# Nanobody mutants against a Streptomyces helix-turn-helix protein

The target was a helix-turn-helix domain-containing protein from Streptomyces, possibly a single domain of it.

Target sequence: MSIRLRTDAFRELAQTHGHLTMQQQATAAGLGIGTISRLRSGEPAGQRAVAALLTVYGVEFDDLFQVTATVPAPRKPVAV

Starting nanobody (VHH), numbered sequentially along the chain: QVQLQESGGGLVQAGGSLRLSCAASERSALIRNVGWFRQGPGKEREFAAAIRVSNGRTYYADSVKGRFTISRDNDKNTVYLQMNSLKPDDTAVYYCAASLIFGSSDPSNPGNYAYWGQGTQVTVSS

In silico complex, binder last:
């Protein structure tokens, strides 16, 4: 199980707050720009990043984050 | 600005079924819940059902549990209310509403909803 950012919700929230660049987003949350970049690319969120973004935007966990299950079993090989 | 349009209302005999639709004019990731409220003749507007867009969690008033089912088609940006085993007491104008991810999360409180449809009449005859 991992926590991942809902990237479309984050984009709209950031736009509403005038956080239009990754640097503005990072500054607002007190996070590194690399952390914002990894979150927006779908990498797992750590506890500190979750807390920071929920605090900045004043929303509930399920509004901005999702819990993802184990990756599905591999699909059969591509046919030739 | 999200606009909501209800459809599917009409006249049905007791015991019958209807399916209401609520189409949103645009997709917004800032919507928390889509809900259905109803107002019968001489009654106050009351909560019927809601669905949380982010995770599909559903909420029902006690008066409709087991008879109504709310669902969402993410691809069509549309919420449905399947109403089975309809009773004359279900006669009302049904309103679709959408709440934002700002503020209180109580899905049954109409004050938490920022967008409202114009309503669709459901009439259940004996």
């Amino acid at each position: 199980m991992s926590i991942r950012l809902r990237t479309d919700a984050f984009r709209e929230l950031a736009q509403t707050h005038g956080h239009l660049t990754m640097q503005q987003q990072a500054t607002a949350a007190g996070l590194g720009i690399g952390t914002i970049s990894r979150l927006r690319s779908g990498e797992p969120a750590g506890q500190r990043a979750v807390a920071a973004l929920l605090t900045v935007y004043g929303v509930e966990f399920d509004d901005l984050f999702q819990v993802t299950a184990t990756v599905p079993a591999p699909r059969k090989p591509v046919a030739v | 600005q999200v606009q909501l349009q209800e459809s599917g209302g009409g006249l049905v005999q007791a015991g019958g079924s209807l399916r209401l639709s609520c189409a949103a004019s645009e997709r917004s990731a800032l919507i928390r819940n889509v809900g259905w409220f109803r107002q019968g003749p001489g009654k106050e507007r009351e909560f019927a059902a809601a669905i949380r867009v982010s995770n599909g969690r559903t909420y029902y008033a006690d008066s409709v549990k087991g008879r109504f089912t709310i669902s969402r088609d993410n691809d069509k940006n549309t919420v449905y209310l399947q109403m089975n085993s309809l009773k004359p007491d279900d006669t009302a104008v049904y309103y679709c509403a959408a709440s934002l991810i700002f503020g209180s999360s109580d899905p049954s409180n109409p004050g938490n909803y920022a967008y409202w449809g114009q309503g669709t009449q459901v009439t259940v005859s004996s």

All structures and effects on binding were computed rather than measured, with each outcome resting on how a structure prediction model rated the interface.

## Mutant 1: A29V and S105Y

With A29V in CDR1 and S105Y in CDR3, predicted binding was much weaker than for the starting design. The binder's Ala29 had rested against the target's Asp8 and Ala9, its backbone hydrogen bonding to Glu12, while Ser105 had hydrogen bonded to target Glu60. Both replacements added bulk, but the mutant could not be placed reliably, and their effects could not be separated.

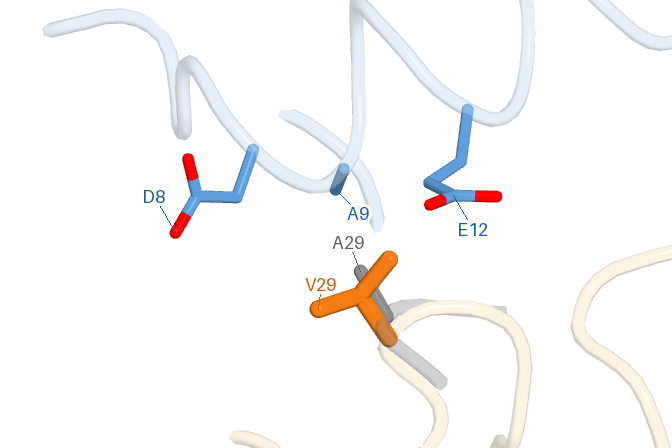
A29V beside target Asp8, Ala9 and Glu12, with the old side chain in gray, the new one in orange and target residues in blue. These views use one predicted model apiece and draw its polar contacts as dashes; the text goes by what most predictions agree on, which may be fewer bonds.

## Mutant 2: L30F and S54A

Combining L30F in CDR1 with S54A in CDR2 was expected to reduce affinity. The binder's Leu30 had lain against Glu12 and Leu13 on a target helix, and Ser54 had bonded through its backbone to Arg6 in a target loop. Alanine could in principle keep that bond, whereas phenylalanine changed the shape of a packing side chain. The binding mode was too uncertain to check either idea.

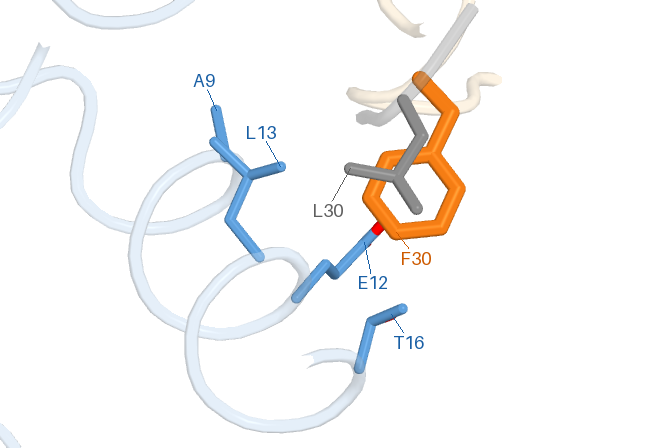
L30F near target Ala9, Glu12, Leu13 and Thr16.

## Mutant 3: S54E and F102W

The mutant carrying S54E and the CDR3 mutation F102W was far inferior by the score. No dependable complex emerged. Glutamate might have complemented the target's Arg6, but it also brought negative charge toward acidic Asp62. Tryptophan enlarged the ring that had touched target Leu13, so repulsion and crowding were both possible causes.

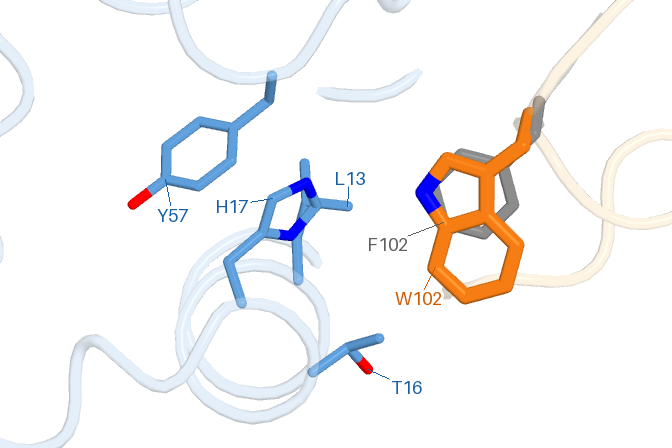
F102W near target Leu13, Thr16, His17 and Tyr57.

## Mutant 4: L30R and N55K

L30R together with N55K in CDR2 gave sharply reduced predicted binding. Positive charges might seem suited to the target's Glu12 and Asp62. However, they replaced Leu30's nonpolar contact with target Leu13 and Asn55's hydrogen bond to Asp62, and the model found no convincing arrangement. Opposite charges alone were evidently not enough.

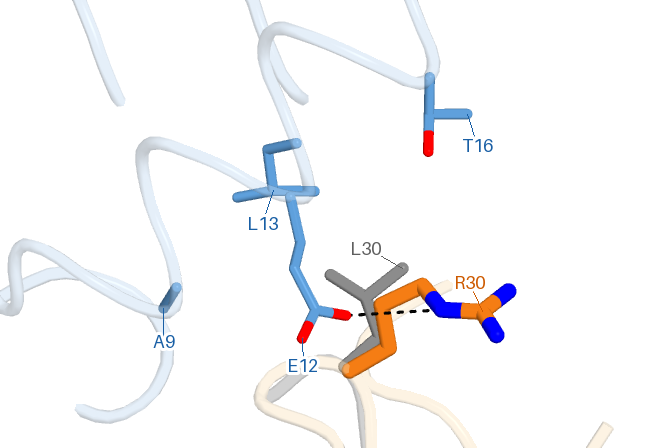
L30R with target Ala9, Glu12, Leu13 and Thr16.

## Mutant 5: S28R and L30R

With S28R and L30R, both in CDR1, the nanobody was expected to be a weaker binder. Its Ser28 had hydrogen bonded to target Glu12, and either arginine could conceivably have formed a salt bridge there. The pose was too doubtful to show one, and the leucine facing target Leu13 had again been given up.

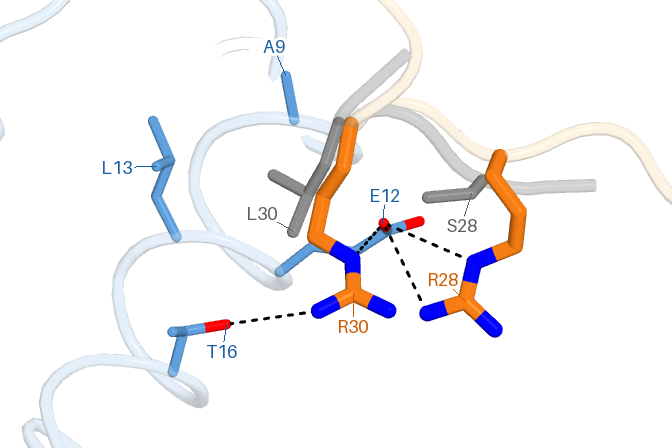
S28R and L30R near target Ala9, Glu12, Leu13 and Thr16.

## Mutant 6: L30F

On its own, L30F weakened predicted binding. Phenylalanine kept the position hydrophobic, yet the complex became uncertain. This suggested that leucine's shape mattered against the target's Glu12 and Leu13, where a rigid, flat ring may have fitted poorly. The mutation could also have accounted for the decline in mutant 2.

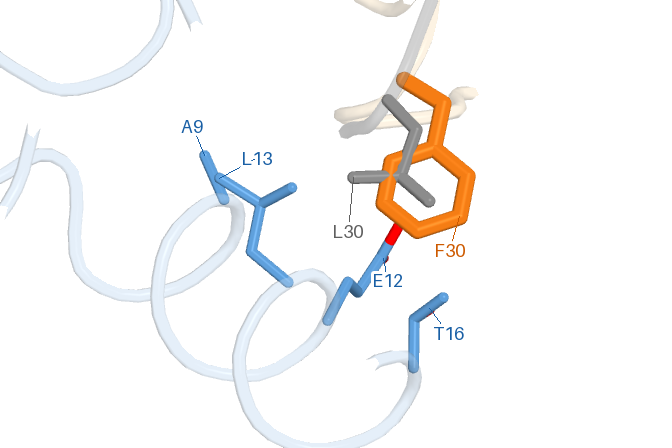
L30F beside target Ala9, Glu12, Leu13 and Thr16.

## Mutant 7: S28G

After S28G, predicted binding was essentially unchanged, and the starting design remained the running best. Glycine lost the serine's hydrogen bond to target Glu12. The neighboring Ala29 also lost its backbone bond to Glu12 and its contact with target Ala9. Meanwhile, the binder's Leu30 reached Ala9 and its Ser54 met target Asp62. These gains may have offset the losses, and the Ser28 hydroxyl appeared dispensable.

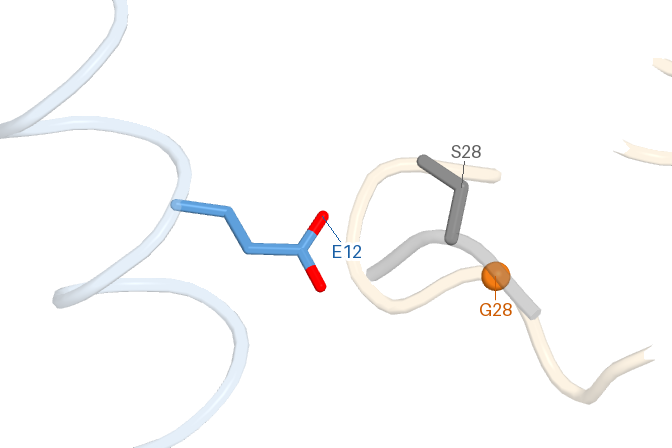
S28G next to target Glu12.

## Mutant 8: R32Y and F102I

Pairing R32Y in CDR1 with F102I was expected to reduce affinity greatly. The binder's Arg32 had touched target Glu60 and formed a salt bridge with Asp63, which neutral tyrosine could not reproduce. Isoleucine removed the ring beside target Leu13. The lost charge was a plausible cause, but the pairing and an unreliable pose left this open.

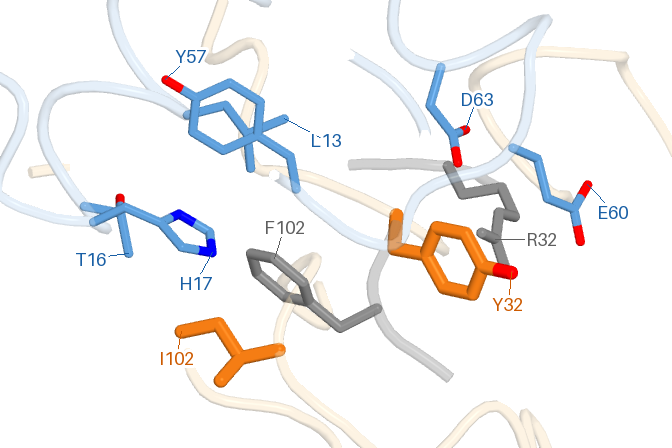
R32Y and F102I with target Leu13, Thr16, His17, Tyr57, Glu60 and Asp63.

## Mutant 9: A29V

A29V alone was inferior to the running best by the score. The model could not settle on a complex. Alanine had sat close to the target's Asp8 and Ala9, so valine's two extra methyl groups may have pushed CDR1 away from that helix. The drop was smaller than in mutant 1, hinting that S105Y had added a cost there.

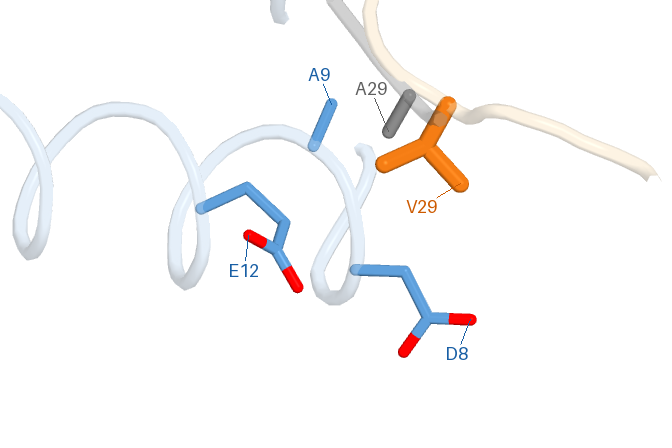
A29V against target Asp8, Ala9 and Glu12.

## Mutant 10: L30Y

Predicted binding was far weaker with L30Y. As with phenylalanine, an aromatic replacement left the nanobody without a trustworthy placement. The surface formed by target Glu12 and Leu13 seemed to suit leucine better than a ring, and tyrosine's hydroxyl added length and polarity with no evident benefit.

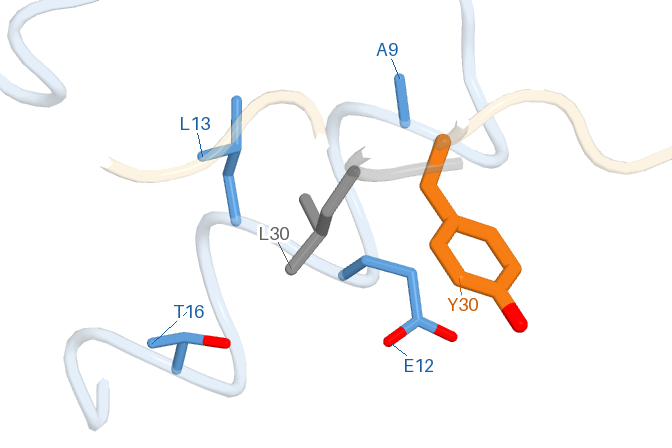
L30Y near target Ala9, Glu12, Leu13 and Thr16.

## Mutant 11: L30I and S105Y

The combination of L30I and S105Y was expected to be a weaker binder. Isoleucine matched leucine's size but branched closer to the backbone, which could have altered the fit against target Leu13. Tyrosine again displaced the small serine bonded to target Glu60. The pose was unresolved, and neither mutation could be blamed individually.

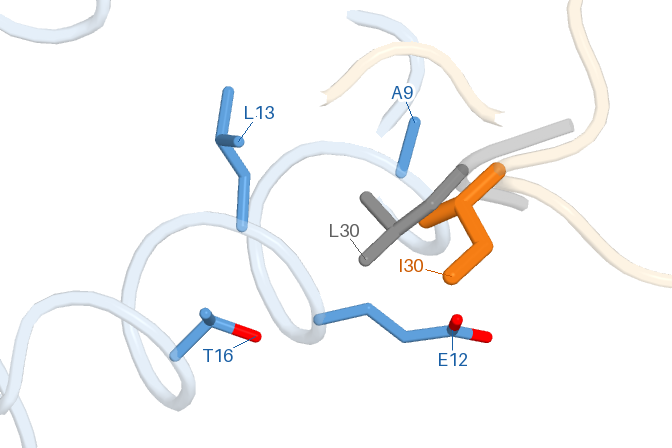
L30I with target Ala9, Glu12, Leu13 and Thr16.

## Mutant 12: S54N and F102T

With S54N and F102T, predicted binding was improved, and both mutations were carried into a new running best. Where serine had offered only a backbone bond to target Arg6, Asn54 lay against Arg6 and hydrogen bonded to the backbone of target Asp62. Its neutral amide seemed well suited to a site between opposite charges. The binder's Arg52 also gained a salt bridge with Asp62.

Thr102 only grazed target Leu13, suggesting that the old aromatic contact was not essential. The new contacts lay around CDR2, but neither mutation was tested alone.

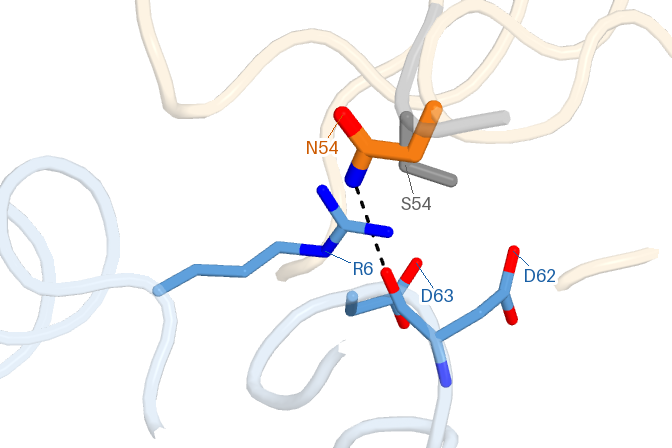
S54N among target Arg6, Asp62 and Asp63.

## Mutant 13: R52Y

R52Y in CDR2 was expected to enhance affinity, and it joined the running best. Arg52 had formed salt bridges with the target's Glu60, Asp62 and Asp63. Tyrosine gave these up, stayed against Asp62 and hydrogen bonded to both the backbone and side chain of Asp63. Exposed salt bridges compete with water, and arginine loses flexibility on binding, so a rigid ring may have been a more economical way to cover this acidic patch.

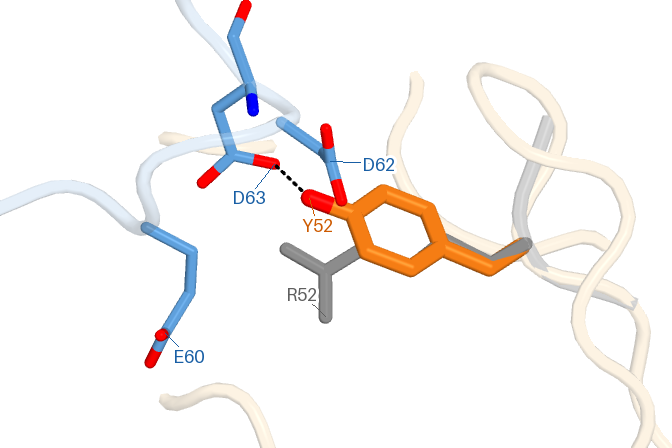
R52Y with target Glu60, Asp62 and Asp63, the old binder laid onto the new pose.

## Mutant 14: S28T and I101M

The mutant with S28T and the CDR3 mutation I101M was superior by the score, so it became the running best with both retained. By this stage the binder's Ser28 had been making only marginal contact with target Glu12, and threonine restored a hydrogen bond. Met101 touched the same target residues as isoleucine had: Leu13, Val59 and Asp63. Its flexible chain may have settled better against the two hydrophobic ones, although the contacts showed no difference and the gain could not be assigned to either mutation.

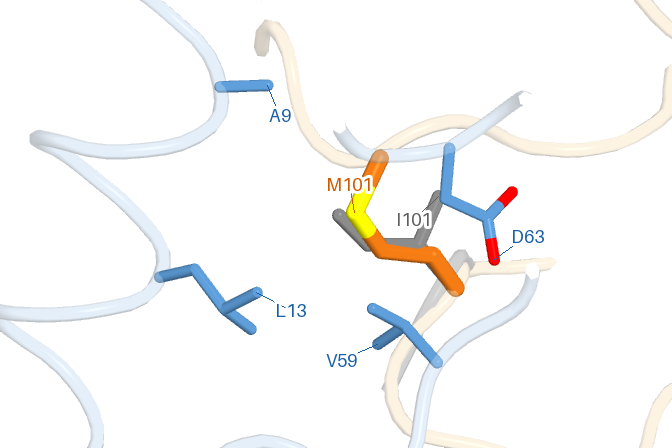
I101M among target Ala9, Leu13, Val59 and Asp63.

## Mutant 15: L30K and N54Y

Introducing L30K and N54Y made predicted binding much weaker. Lysine put a charge where leucine had met target Leu13. Tyrosine replaced the compact amide that had fitted between target Arg6 and Asp62. Two separate parts of the interface were thus altered at once, and no credible pose showed which mattered more.

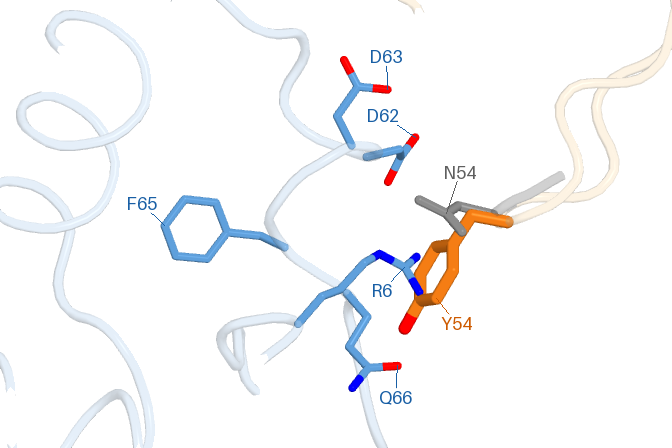
N54Y with target Arg6, Asp62, Asp63, Phe65 and Gln66, the mutant laid onto the earlier design's pose.

## Mutant 16: T28Y and L30Y

T28Y with L30Y was expected to reduce affinity severely. Tyr28 lost threonine's hydrogen bond to target Glu12 and found no lasting partner. Tyr30 still touched Glu12 but no longer reached target Leu13. The binder's Ala29 lost its backbone bond to Glu12, and Met101 exchanged target Val59 for Ala9. The rings appeared to have shifted the nanobody along the surface, consistent with the poor result for L30Y alone.

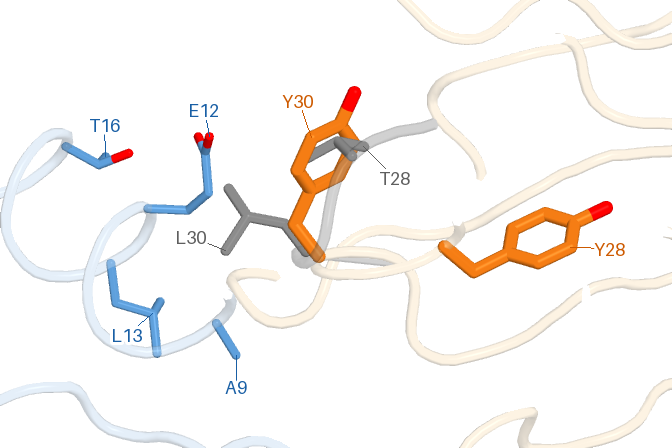
T28Y and L30Y near target Ala9, Glu12, Leu13 and Thr16.

## Mutant 17: Y52W

Y52W left predicted binding about the same, and the running best kept its tyrosine. Tryptophan lost the hydrogen bonds to target Asp63 but lay across both Glu60 and Asp62. Its broader ring may have compensated, implying that those bonds were not the only way to use this site.

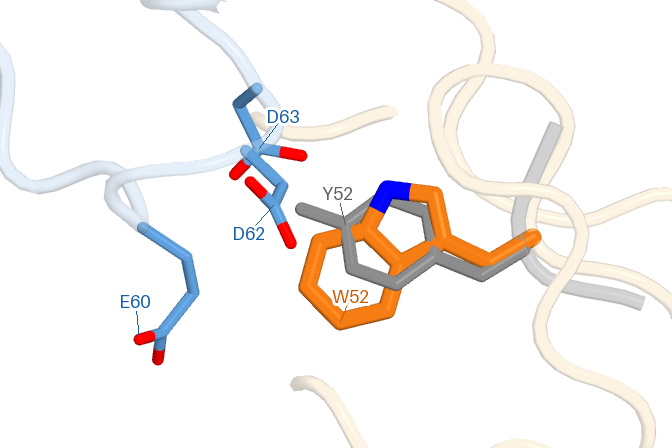
Y52W beside target Glu60, Asp62 and Asp63.

## Mutant 18: R32N

With R32N, the nanobody was expected to be a far weaker binder. Asparagine was too short and lacked the charge to replace Arg32's salt bridge with target Asp63, and the complex could no longer be modelled with assurance. This single mutation pointed to Arg32 as an anchor, in contrast to the replaceable arginine at position 52.

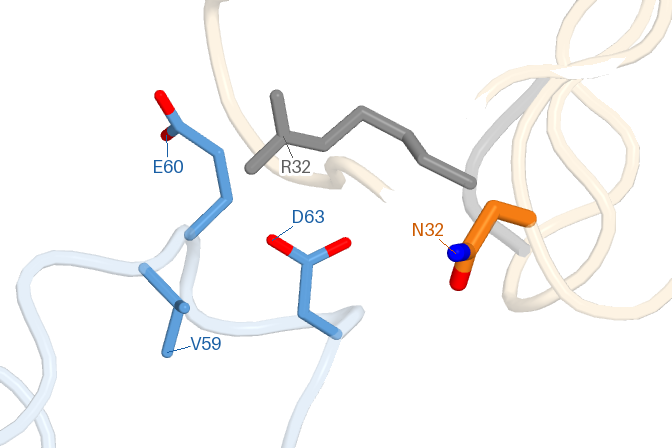
R32N with target Val59, Glu60 and Asp63, the mutant laid onto the earlier design's pose.

## Mutant 19: L30M and Y52F

Predicted binding was reduced by L30M with Y52F. Met30 preserved the contacts with target Glu12 and Leu13. Phe52 stayed against target Asp62 but lacked the hydroxyl and lost the hydrogen bonds to Asp63, without gaining tryptophan's reach to Glu60. That uncompensated loss was a reasonable explanation, though a poorer fit of methionine could not be excluded.

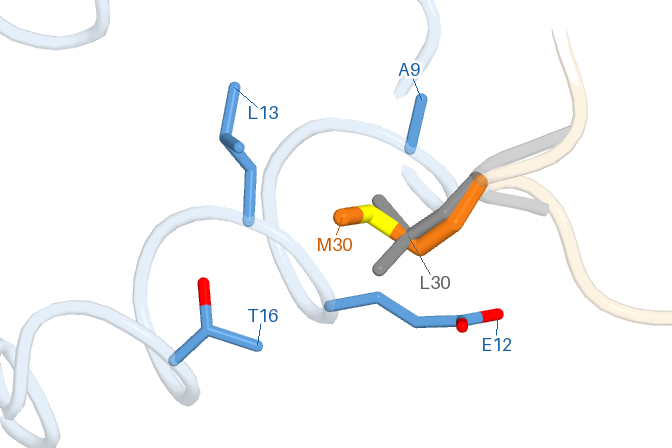
L30M beside target Ala9, Glu12, Leu13 and Thr16.

## The final design

The overall best was mutant 14, carrying S28T, R52Y, S54N, I101M and F102T. Its interface was modelled with confidence, and its predicted binding was far stronger than that of the starting design.

Final sequence: QVQLQESGGGLVQAGGSLRLSCAASERTALIRNVGWFRQGPGKEREFAAAIYVNNGRTYYADSVKGRFTISRDNDKNTVYLQMNSLKPDDTAVYYCAASLMTGSSDPSNPGNYAYWGQGTQVTVSS

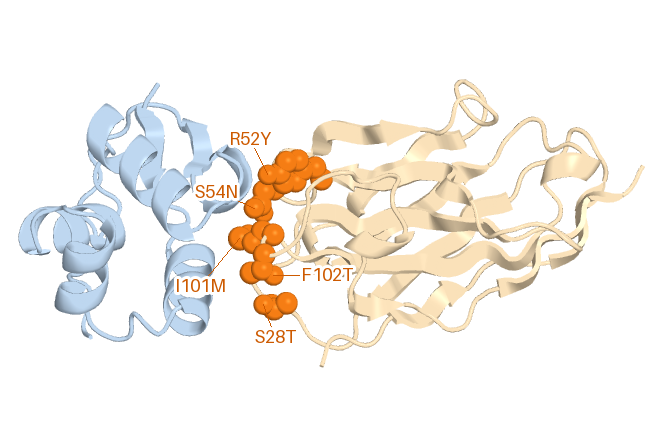
The whole final complex, with the target in pale blue, the binder in pale orange and side chains that differ from the start as orange spheres.

## What this target wants from a binder

Along the target helix bearing Asp8, Ala9, Glu12 and Leu13, the predictions favored small and aliphatic side chains. The binder's Ala29 fitted closely, Leu30 covered Glu12 and Leu13, and no mutant replacing either did as well. Thr28 supplied a hydrogen bond to Glu12, though glycine had been tolerated there. In CDR3, an aliphatic residue at 101, methionine in the final design, spanned target Leu13 and Val59, while position 102 needed no ring.

Around the target's Asp62 and Asp63, the predictions favored one salt bridge from Arg32, supported by neutral partners. These were tyrosine or tryptophan at 52, Asn54 between target Arg6 and Asp62, and Asn55 hydrogen bonding to Asp62.

The clearest things to avoid were valine at 29, aromatic rings at 30 and loss of Arg32. Mutants with large residues at 28, 54 or 105, or with added positive charge at 28, 30 or 55, also fared poorly, but those changes were only tested in pairs. Although the target surface was acidic, the predictions favored close fit over extra positive charge.